# Designing a minibinder for a GreA/GreB family elongation factor

The target is a GreA/GreB family elongation factor from Weeksellaceae.

Target sequence: MEYNVVFTTGISDMIREHLRRKLVNPQVENLLTEEIRNMELVSRKELPADIVNINRKVRVKNHTKGTEQDYIFLSSNFREKPKKNKYSILSSMALATLGRKTGDRFTWPFDEGEMDIEILSVEDYSNPN

Starting binder sequence: DEFFALFLRRMAMEELEDKEDALEAKLRESDRSGDKLSSREKRMIRKQLRNIRRLKRILERTSYLDEELLDIIESKFEEIEDGHDDLMQ

In silico complex, binder last:
Amino acid sequence: MEYNVVFTTGISDMIREHLRRKLVNPQVENLLTEEIRNMELVSRKELPADIVNINRKVRVKNHTKGTEQDYIFLSSNFREKPKKNKYSILSSMALATLGRKTGDRFTWPFDEGEMDIEILSVEDYSNPN
Amino acid sequence: DEFFALFLRRMAMEELEDKEDALEAKLRESDRSGDKLSSREKRMIRKQLRNIRRLKRILERTSYLDEELLDIIESKFEEIEDGHDDLMQ
């Protein structure tokens, strides 16, 4: 059950570069390293619709805080608009959820503490319906 | 900063290609299925496709991203996002 994540080439390369540059704390570094070891690598056209990836709207339940929030992951930091739920693909929530699917529930070590996270839904943001 | 610049171009291209593919598929489906988009909706989609394709060309021709070019790219992305949000209505 290793919770294999499903990455596109661009996402996997981004994560590898984060690891090379030591841009995350050691606990996250270990988690991302294991994800890369066990990942299923697919093309963008083969990416299942329920997998968290760029250009998708993700509904996340934080069971630790008792909150739910939408996250729209986009290609850059300069496009972050938290009031509109728009976040960078480089954000901490993106790093925690990328490659996981609807229904996955897991713990993740955020800077503010370890959180129990569930992915409630993944929707396509590129298709305007 | 250099890490950001390297991945902006690549991830931006992937994001734009997804949006382009989705809009093209929407036009093809409308023509085929009889689930008709209005003339206004089709014009909005075609305008979006032109904007997407223009930004893709900018990203493809650029060997590096200075701050002035990043401002242009940011402006074009916001226009595309606004058009997308309008189509979602």
């Amino acid at each position: 059950m290793e919770y294999n994540v499903v990455f596109t080439t661009g996402i996997s390369d981004m994560i590898r570069e984060h690891l090379r540059r030591k841009l995350v704390n050691p606990q996250v570094e270990n988690l991302l390293t294991e994800e890369i070891r066990n990942m299923e690598l697919v093309s963008r056209k083969e990416l299942p619709a329920d997998i968290v990836n760029i250009n998708r709207k993700v509904r996340v339940k934080n069971h630790t805080k008792g909150t739910e929030q939408d996250y729209i992951f986009l290609s850059s930091n300069f496009r972050e608009k938290p009031k509109k739920n728009k976040y960078s693909i480089l954000s901490s929530m993106a790093l925690a959820t990328l490659g996981r699917k609807t229904g996955d529930r897991f713990t993740w070590p955020f800077d503010e503490g370890e959180m129990d996270i569930e992915i409630l839904s993944v929707e396509d943001y590129s298709n305007p319906n | 900063d250099e890490f950001f610049a390297l991945f902006l171009r690549r991830m931006a291209m992937e994001e734009l290609e997804d949006k382009e593919d989705a809009l093209e598929a929407k036009l093809r489906e409308s023509d085929r299925s009889g689930d008709k988009l209005s003339s206004r909706e089709k014009r909005m989609i075609r305008k979006q496709l032109r904007n997407i394709r223009r930004l893709k060309r900018i990203l493809e021709r650029t060997s590096y991203l200075d701050e002035e070019l990043l401002d242009i790219i940011e402006s074009k992305f916001e226009e595309i996002e606004d058009g997308h949000d309008d189509l979602m209505q």

Every structure and binding outcome described here is a computational prediction, not a measurement.

## The binder's first helix

The first mutant carries F7L and A22I. Binder F7 rests against target D13, M14 and E17, and binder A22 against target S126 and N127. It would seem that the pair lowers predicted affinity. L7 keeps the same partners, but I22 moves to target D124 and S126, the pose shifts, and binder E15 loses a backbone hydrogen bond with target N55. The bulkier I22 may displace the helix, though a smaller side chain at 7 could also contribute. The starting design remains the parent sequence.

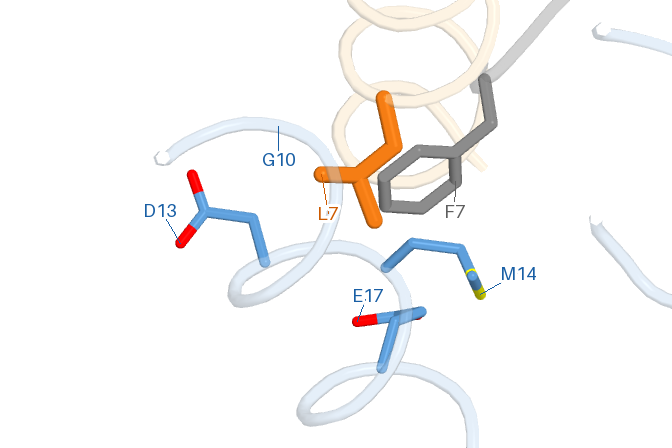
F7L near target D13, M14 and E17, with the old side chain gray, the new one orange and target residues blue. The close-ups each come from a single predicted structure, whose polar contacts are dashed; some don't hold up in repeat predictions, and the text doesn't count them.

Let's talk about L8V and E17D. Binder L8 lies against target S76 and F78, and binder E17 forms a salt bridge with target R44. The pair is predicted to hurt binding badly and is dropped. V8 only grazes target F78, D17 finds no steady partner, and binder F7 trades target D13 and E17 for L90. Both side chains get shorter and little makes up for the lost contacts, which may explain the decline.

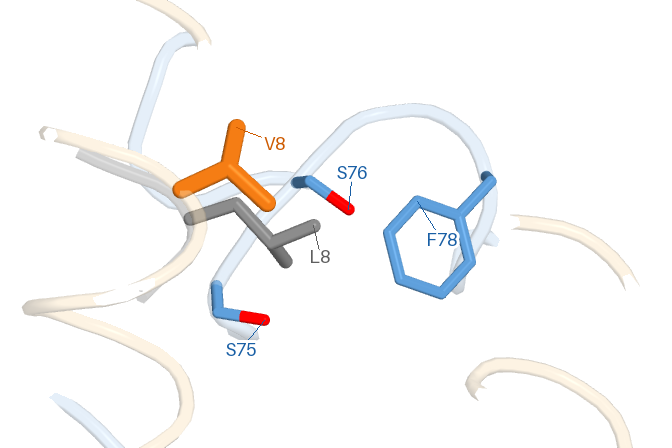
L8V beside target S75, S76 and F78.

The next mutant combines R10H with E74K in the third helix. Binder R10 forms a salt bridge with target D13, and binder E74 touches target F78. This mutant is a far worse predicted binder than the parent sequence and is set aside. Its position on the target is too uncertain to assign contacts. Histidine is shorter than arginine and mostly neutral, while E74K reverses a charge, so either could be responsible.

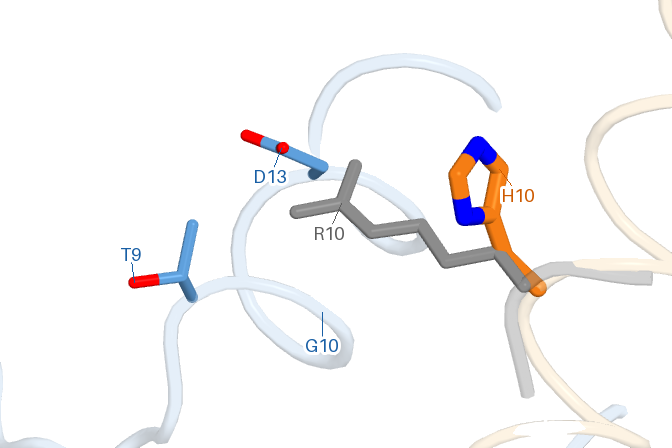
R10H near target T9, G10 and D13, with the mutant laid onto the parent's pose.

E15D and K19F alter two polar contacts. Binder E15 hydrogen bonds to target N55 and S75 and pairs with target R79, while binder K19 hydrogen bonds to target N55 and touches S126. When placed in the parent sequence, they shift predicted binding very unfavorably and are not kept. No reliable complex emerges. Aspartate may be too short to span the partners at 15, and the phenylalanine side chain cannot hydrogen bond.

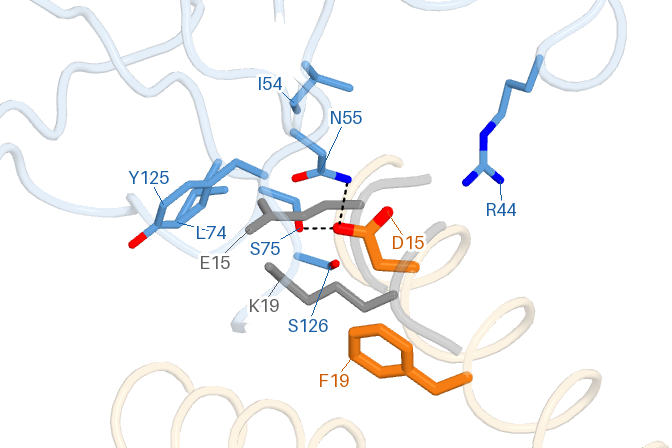
E15D and K19F among target R44, I54, N55, S75, Y125 and S126.

F3E and M11Q make two nonpolar positions polar. Binder F3 sits against target E17, H18 and R21, and binder M11 against target G10, I54 and S75. The binder bearing both is expected to engage the target far less tightly, so the parent sequence stands. Again the placement is uncertain. Plausibly, these surfaces need nonpolar cover that glutamate and glutamine supply poorly.

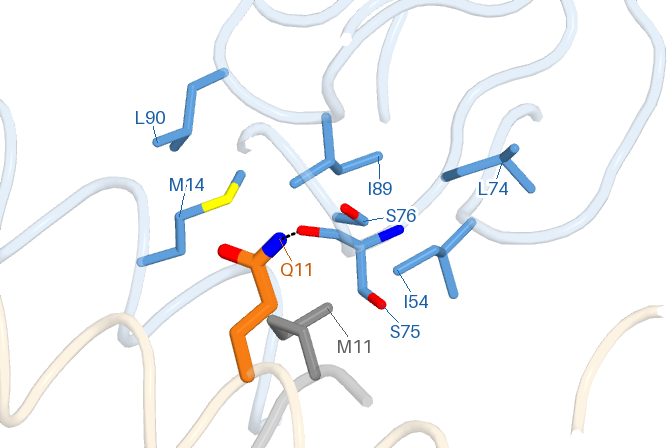
M11Q near target M14, I54, S75 and L90.

## Around target R79, N55 and S75

K26L comes with E81D. Binder K26 just brushes target P128 and N129, while binder E81 forms salt bridges with target R79 and K86. It would seem that the pair leaves predicted affinity about where it was, and the parent sequence is retained. L26 settles against target P128, and D81 keeps the bridge to R79 but loses K86. A shorter acid seems tolerable at 81, although the leucine's gain could mask a cost.

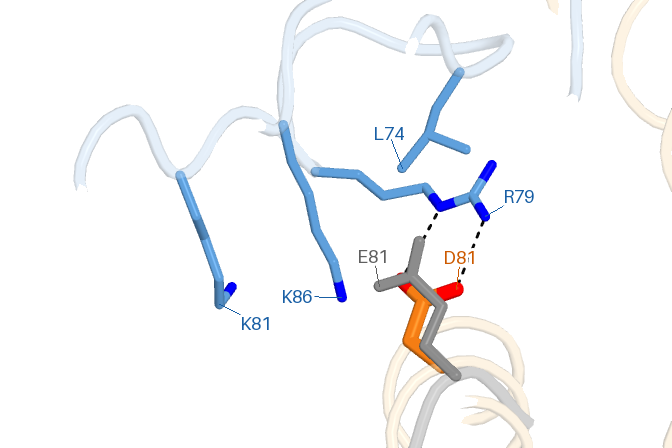
E81D near target R79, K81 and K86.

Now consider L8E and K19Y. Binder L8 contacts target S76 and F78, and binder K19 contacts target N55 and S126. The pair is predicted to help binding, and this mutant becomes the parent sequence. The pose shifts, with Y19 lying against target Y125 and E8 only skimming target S75. Binder E14 gains a salt bridge to target R44, binder D18 a hydrogen bond to target N55, and binder D82 a salt bridge to target K81. The benefit may come from the tyrosine contact and this reseating, but cannot be assigned to one replacement.

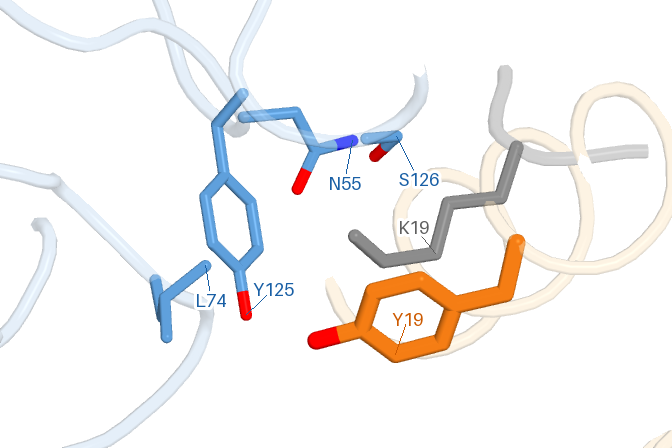
K19Y near target N55, L74, Y125 and S126.

E14L and E15Q remove two neighboring charges. Binder E14 pairs with target R44, while binder E15 touches target N55 and L74, hydrogen bonds to S75 and pairs with R79. This mutant is a better predicted binder than the parent sequence, and both replacements are carried forward. L14 barely reaches target I54, and Q15 keeps N55, L74 and the hydrogen bond to the S75 backbone. Binder E8 now hydrogen bonds to target S75 and S76. That network, perhaps with less charge to bury, may outweigh the lost salt bridges.

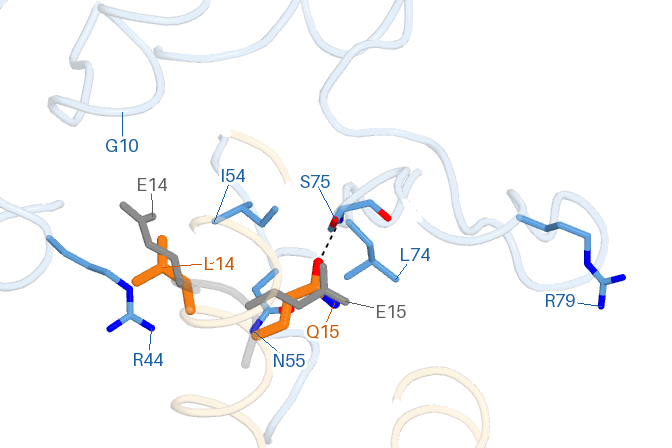
E14L and E15Q among target R44, I54, N55, L74, S75 and R79.

## The binder's aromatic end and target E17

F3E is next paired with F4Y. In the current parent sequence, binder F3 covers target D13, M14 and E17, and binder F4 lies among target E17, H18, R21, L23 and L90. Placed in this background, the pair shifts predicted binding sharply for the worse and is discarded. The complex cannot be modelled with confidence. E3 would put an acid beside acidic target residues, and the hydroxyl of Y4 may fit poorly near the leucines.

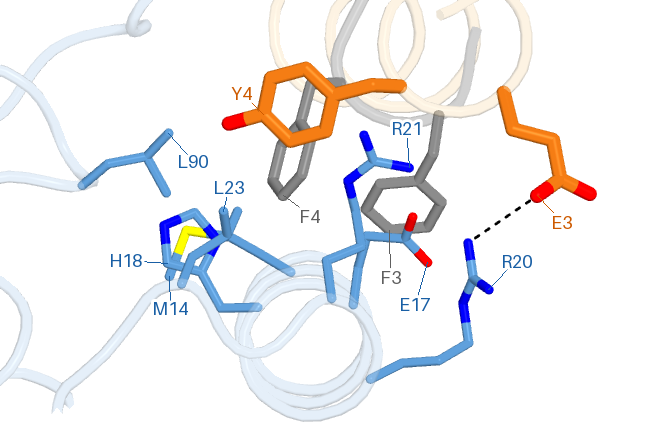
F3E and F4Y near target M14, E17, H18, R21, L23 and L90.

Another mutant joins F3E to E17L. Binder F3 has the contacts just described, while binder E17 now has no steady partner. The binder bearing this pair is predicted to engage the target much less tightly and is not kept. E3 sits close to the like charge of target E17, L17 hardly meets target R44, and binder F7 loses target I11 and I89. All the F3E mutants fare badly, which points to repulsion and lost ring contact, although F3E is never tested alone.

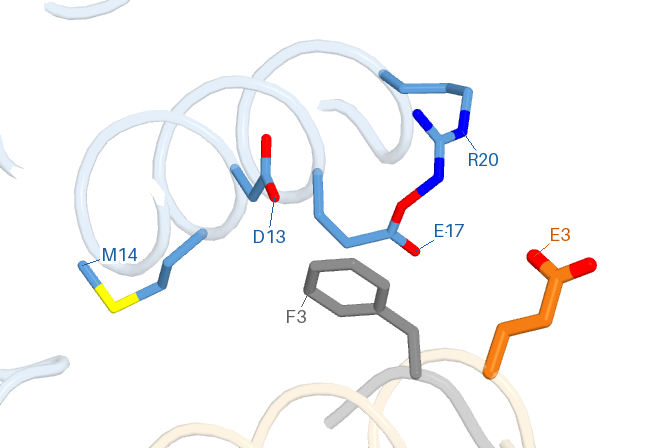
F3E near target D13, M14, E17 and R20.

## The target's basic patch and the middle of the interface

E78R and E81M change the third helix. Binder E78 forms salt bridges with target R79 and K81, and binder E81 with target K81 and K86. It would seem that the pair leaves predicted affinity far lower, so the parent sequence stays. The pose shifts, R78 lands against target Y125, M81 has no lasting contact, and binder Y19 loses Y125. Removing two acids and adding a positive charge probably spoils the match to this basic patch.

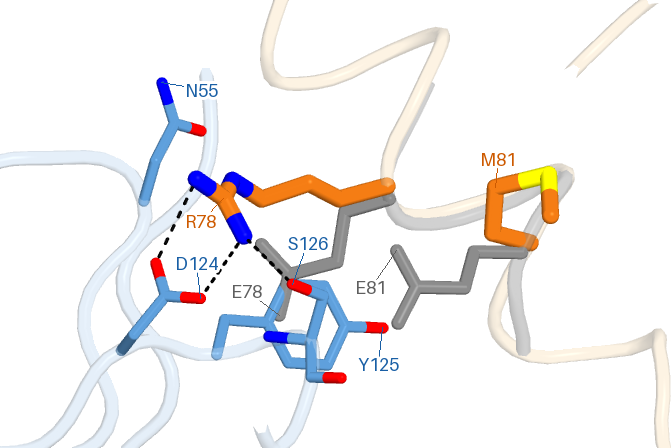
E78R and E81M with target N55, D124, Y125 and S126, the parent binder laid onto the new pose.

Let's turn to E8L, which restores the starting residue, and M11L. Binder E8 hydrogen bonds to target S75 and S76 and touches N77, while binder M11 rests on target I54 and S75. The pair is predicted to hurt binding and is dropped. L8 makes only glancing contacts, L11 touches target G10 and I54, and binder F7 loses target I11 and I89. A leucine side chain cannot replace the glutamate's hydrogen bonds, which is a likely cost, though the branched L11 may also matter.

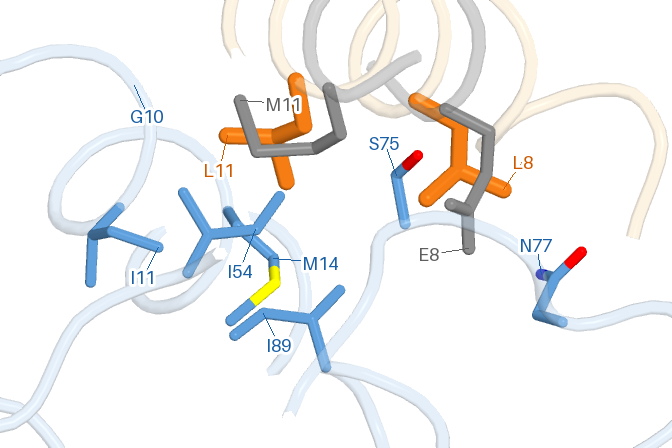
E8L and M11L near target G10, I54, S75, N77 and I89.

L14E, another reversion, comes with D85E. Binder L14 is only just in reach of target I54, and binder D85 pairs with target K86 and hydrogen bonds to Y125. This mutant is a worse predicted binder than the parent sequence and is not adopted. E85 keeps both interactions and E14 touches target R44, but binder E8 loses its hydrogen bonds to target S75. Those bonds first appeared in the mutant that introduced L14, so position 14 may act indirectly, though D85E clouds the comparison.

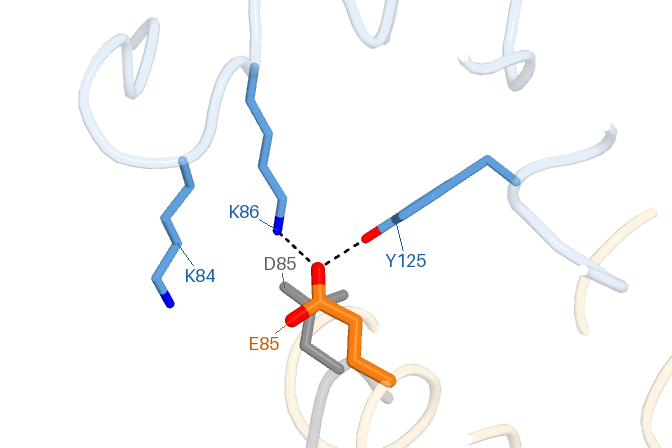
D85E near target K84, K86 and Y125.

F7M and Y19L exchange two rings for aliphatic chains. Binder F7 nestles among target G10, I11, M14, I89 and L90, and binder Y19 lies against target Y125. When placed in the parent sequence, they shift predicted binding strongly downward and are left out. M7 touches only target M14 and E17, L19 moves to target S126, and binder F3 slides from target D13 and M14 toward R21 and L23. As with F7L, the smaller side chain may fail to hold this end of the helix in place, and the tyrosine contact is gone too.

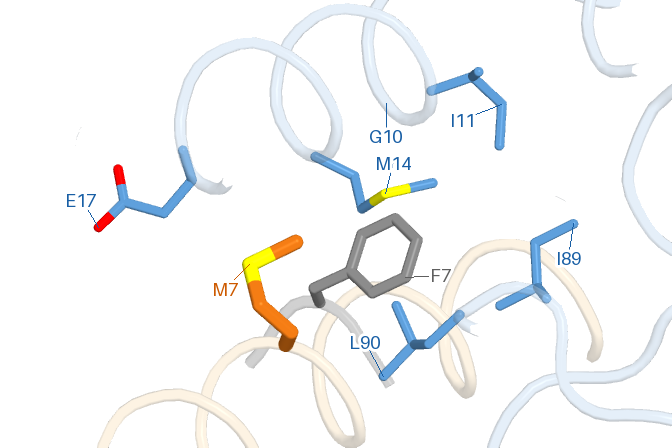
F7M among target G10, I11, M14, E17, I89 and L90.

E8Q and A22N introduce two amides. Binder E8 hydrogen bonds to target S75 and S76, and binder A22 sits against target S126 and N127. The binder bearing them is expected to engage the target far less tightly, and the parent sequence is unchanged. With no dependable placement, contacts cannot explain the result. Glutamine is a weaker hydrogen bond acceptor than glutamate, and asparagine, like the earlier isoleucine, may crowd position 22.

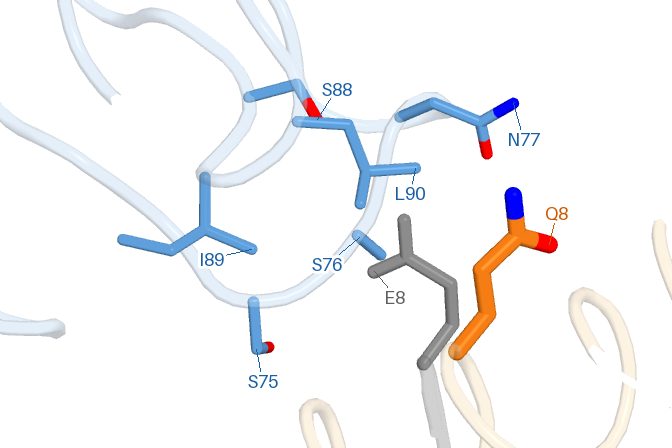
E8Q near target S75, S76, N77, I89 and L90.

## Target R44, N55 and K86

D18W is combined with E81Q. Binder D18 pairs with target R44 and hydrogen bonds to N55, while binder E81 bridges target K81 and K86. It would seem that these replacements lower predicted affinity greatly, and neither is kept. W18 leans on target N55 and S126, and Q81 on target F78. Neither can form a salt bridge, and the new surface contact apparently does not compensate.

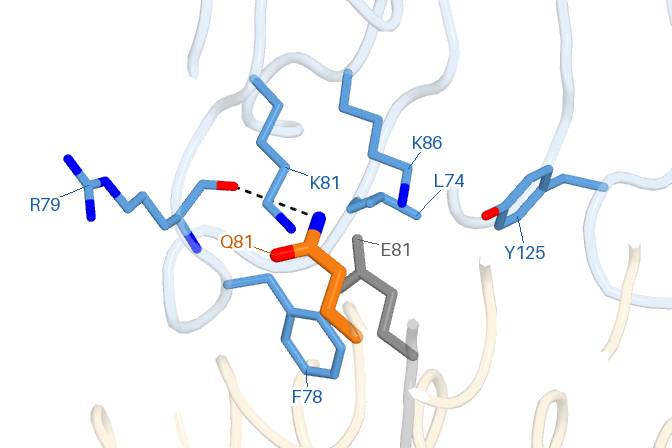
E81Q near target F78, R79, K81 and K86.

Next come Q15M and H84L. Binder Q15 hydrogen bonds to the backbone of target S75, and binder H84 to that of target S126. The pair is predicted to hurt binding severely and is rejected. M15 spreads across target I54, N55, L74, S75 and F78, while L84 scarcely reaches target S126. Both hydrogen bonds disappear, as does the salt bridge from binder D82 to target K81. Broader nonpolar contact seems a poor substitute for these polar interactions.

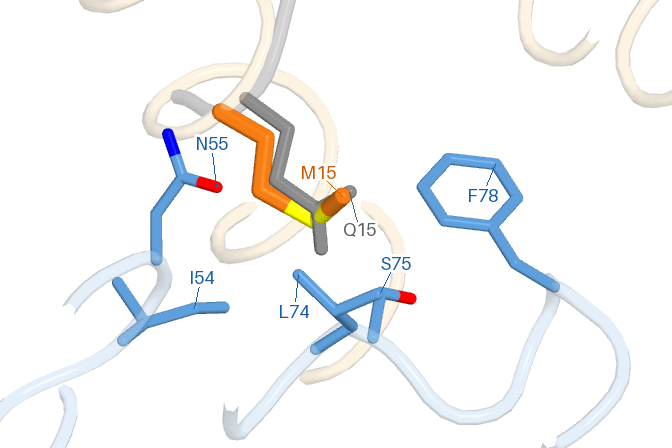
Q15M among target I54, N55, L74, S75 and F78.

D18L and E81M revisit binder D18, which pairs with target R44, and binder E81, which pairs with target K81 and K86. This mutant is a much worse predicted binder than the parent sequence and is set aside. L18 touches target N55 and M81 touches target L74, while binder H84 loses its hydrogen bond to target S126. The resemblance to the D18W and E81Q mutant suggests that charge matters at one or both positions.

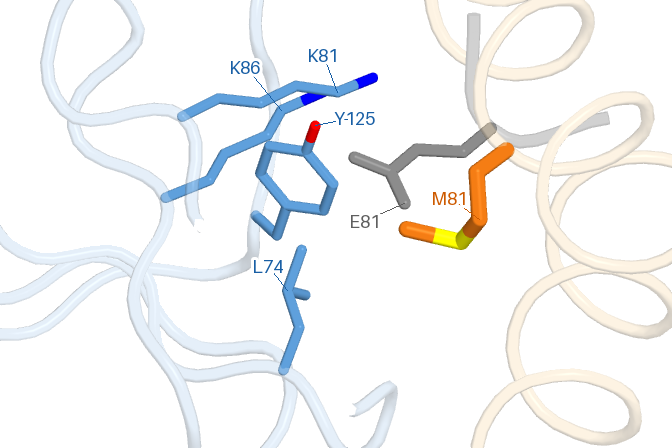
E81M near target L74, K81, K86 and Y125.

M11E is paired with D18P. Binder M11 lies against target I54 and S75, and binder D18 engages target R44 and N55. Placed in the parent sequence, the pair shifts predicted binding very unfavorably and is not carried forward. The pose changes: E11 hydrogen bonds to target S75 and S76, the partners of binder E8 in the parent, and P18 merely touches target R44. Binder F3 loses target D13 and M14. The new acid may pull the helix out of register, while proline removes a salt bridge and tends to distort helices.

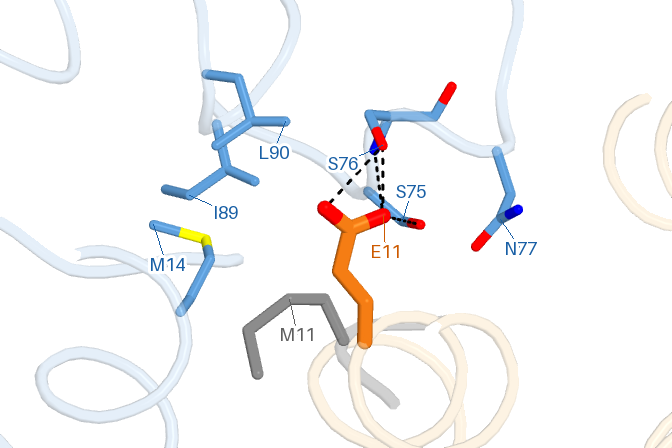
M11E near target S75, S76, N77 and L90, with the parent binder laid onto the new pose.

## What this target wants from a binder

The best design carries L8E, E14L, E15Q and K19Y. It is predicted to bind far better than the starting design, and its interface is modelled with confidence.

Final binder sequence: DEFFALFERRMAMLQLEDYEDALEAKLRESDRSGDKLSSREKRMIRKQLRNIRRLKRILERTSYLDEELLDIIESKFEEIEDGHDDLMQ

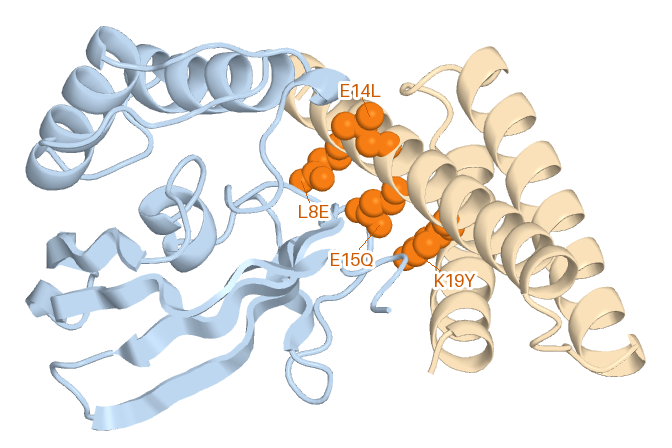
The final complex, with the target pale blue, the binder pale orange and side chains that differ from the start as orange spheres.

Because every mutant changes two positions, preferences for single residues are inferences. The predictions favor phenylalanines at binder positions 3, 4 and 7, covering the target helix around M14 and E17 and reaching I89 and L90, with methionine at 11 against target I54. In the middle, they favor hydrogen bonding side chains: binder E8 and Q15 for the target's S75 and S76, and binder D18 for target R44 and N55. Leucine suits position 14 despite little direct contact, tyrosine at 19 meets target Y125, and a small alanine at 22 fits against target S126 and N127.

On the third helix, the predictions favor acids at binder positions 78, 81, 82 and 85 facing target R79, K81 and K86, with binder H84 bonding to the backbone of target S126. They disfavor an acid at 3, smaller side chains at 7, polar ones at 11, larger ones at 22, proline within the first helix, and loss of negative charge at 8, 18, 78 or 81. Added nonpolar contact is best avoided where it costs the polar interactions that appear to position the two helices.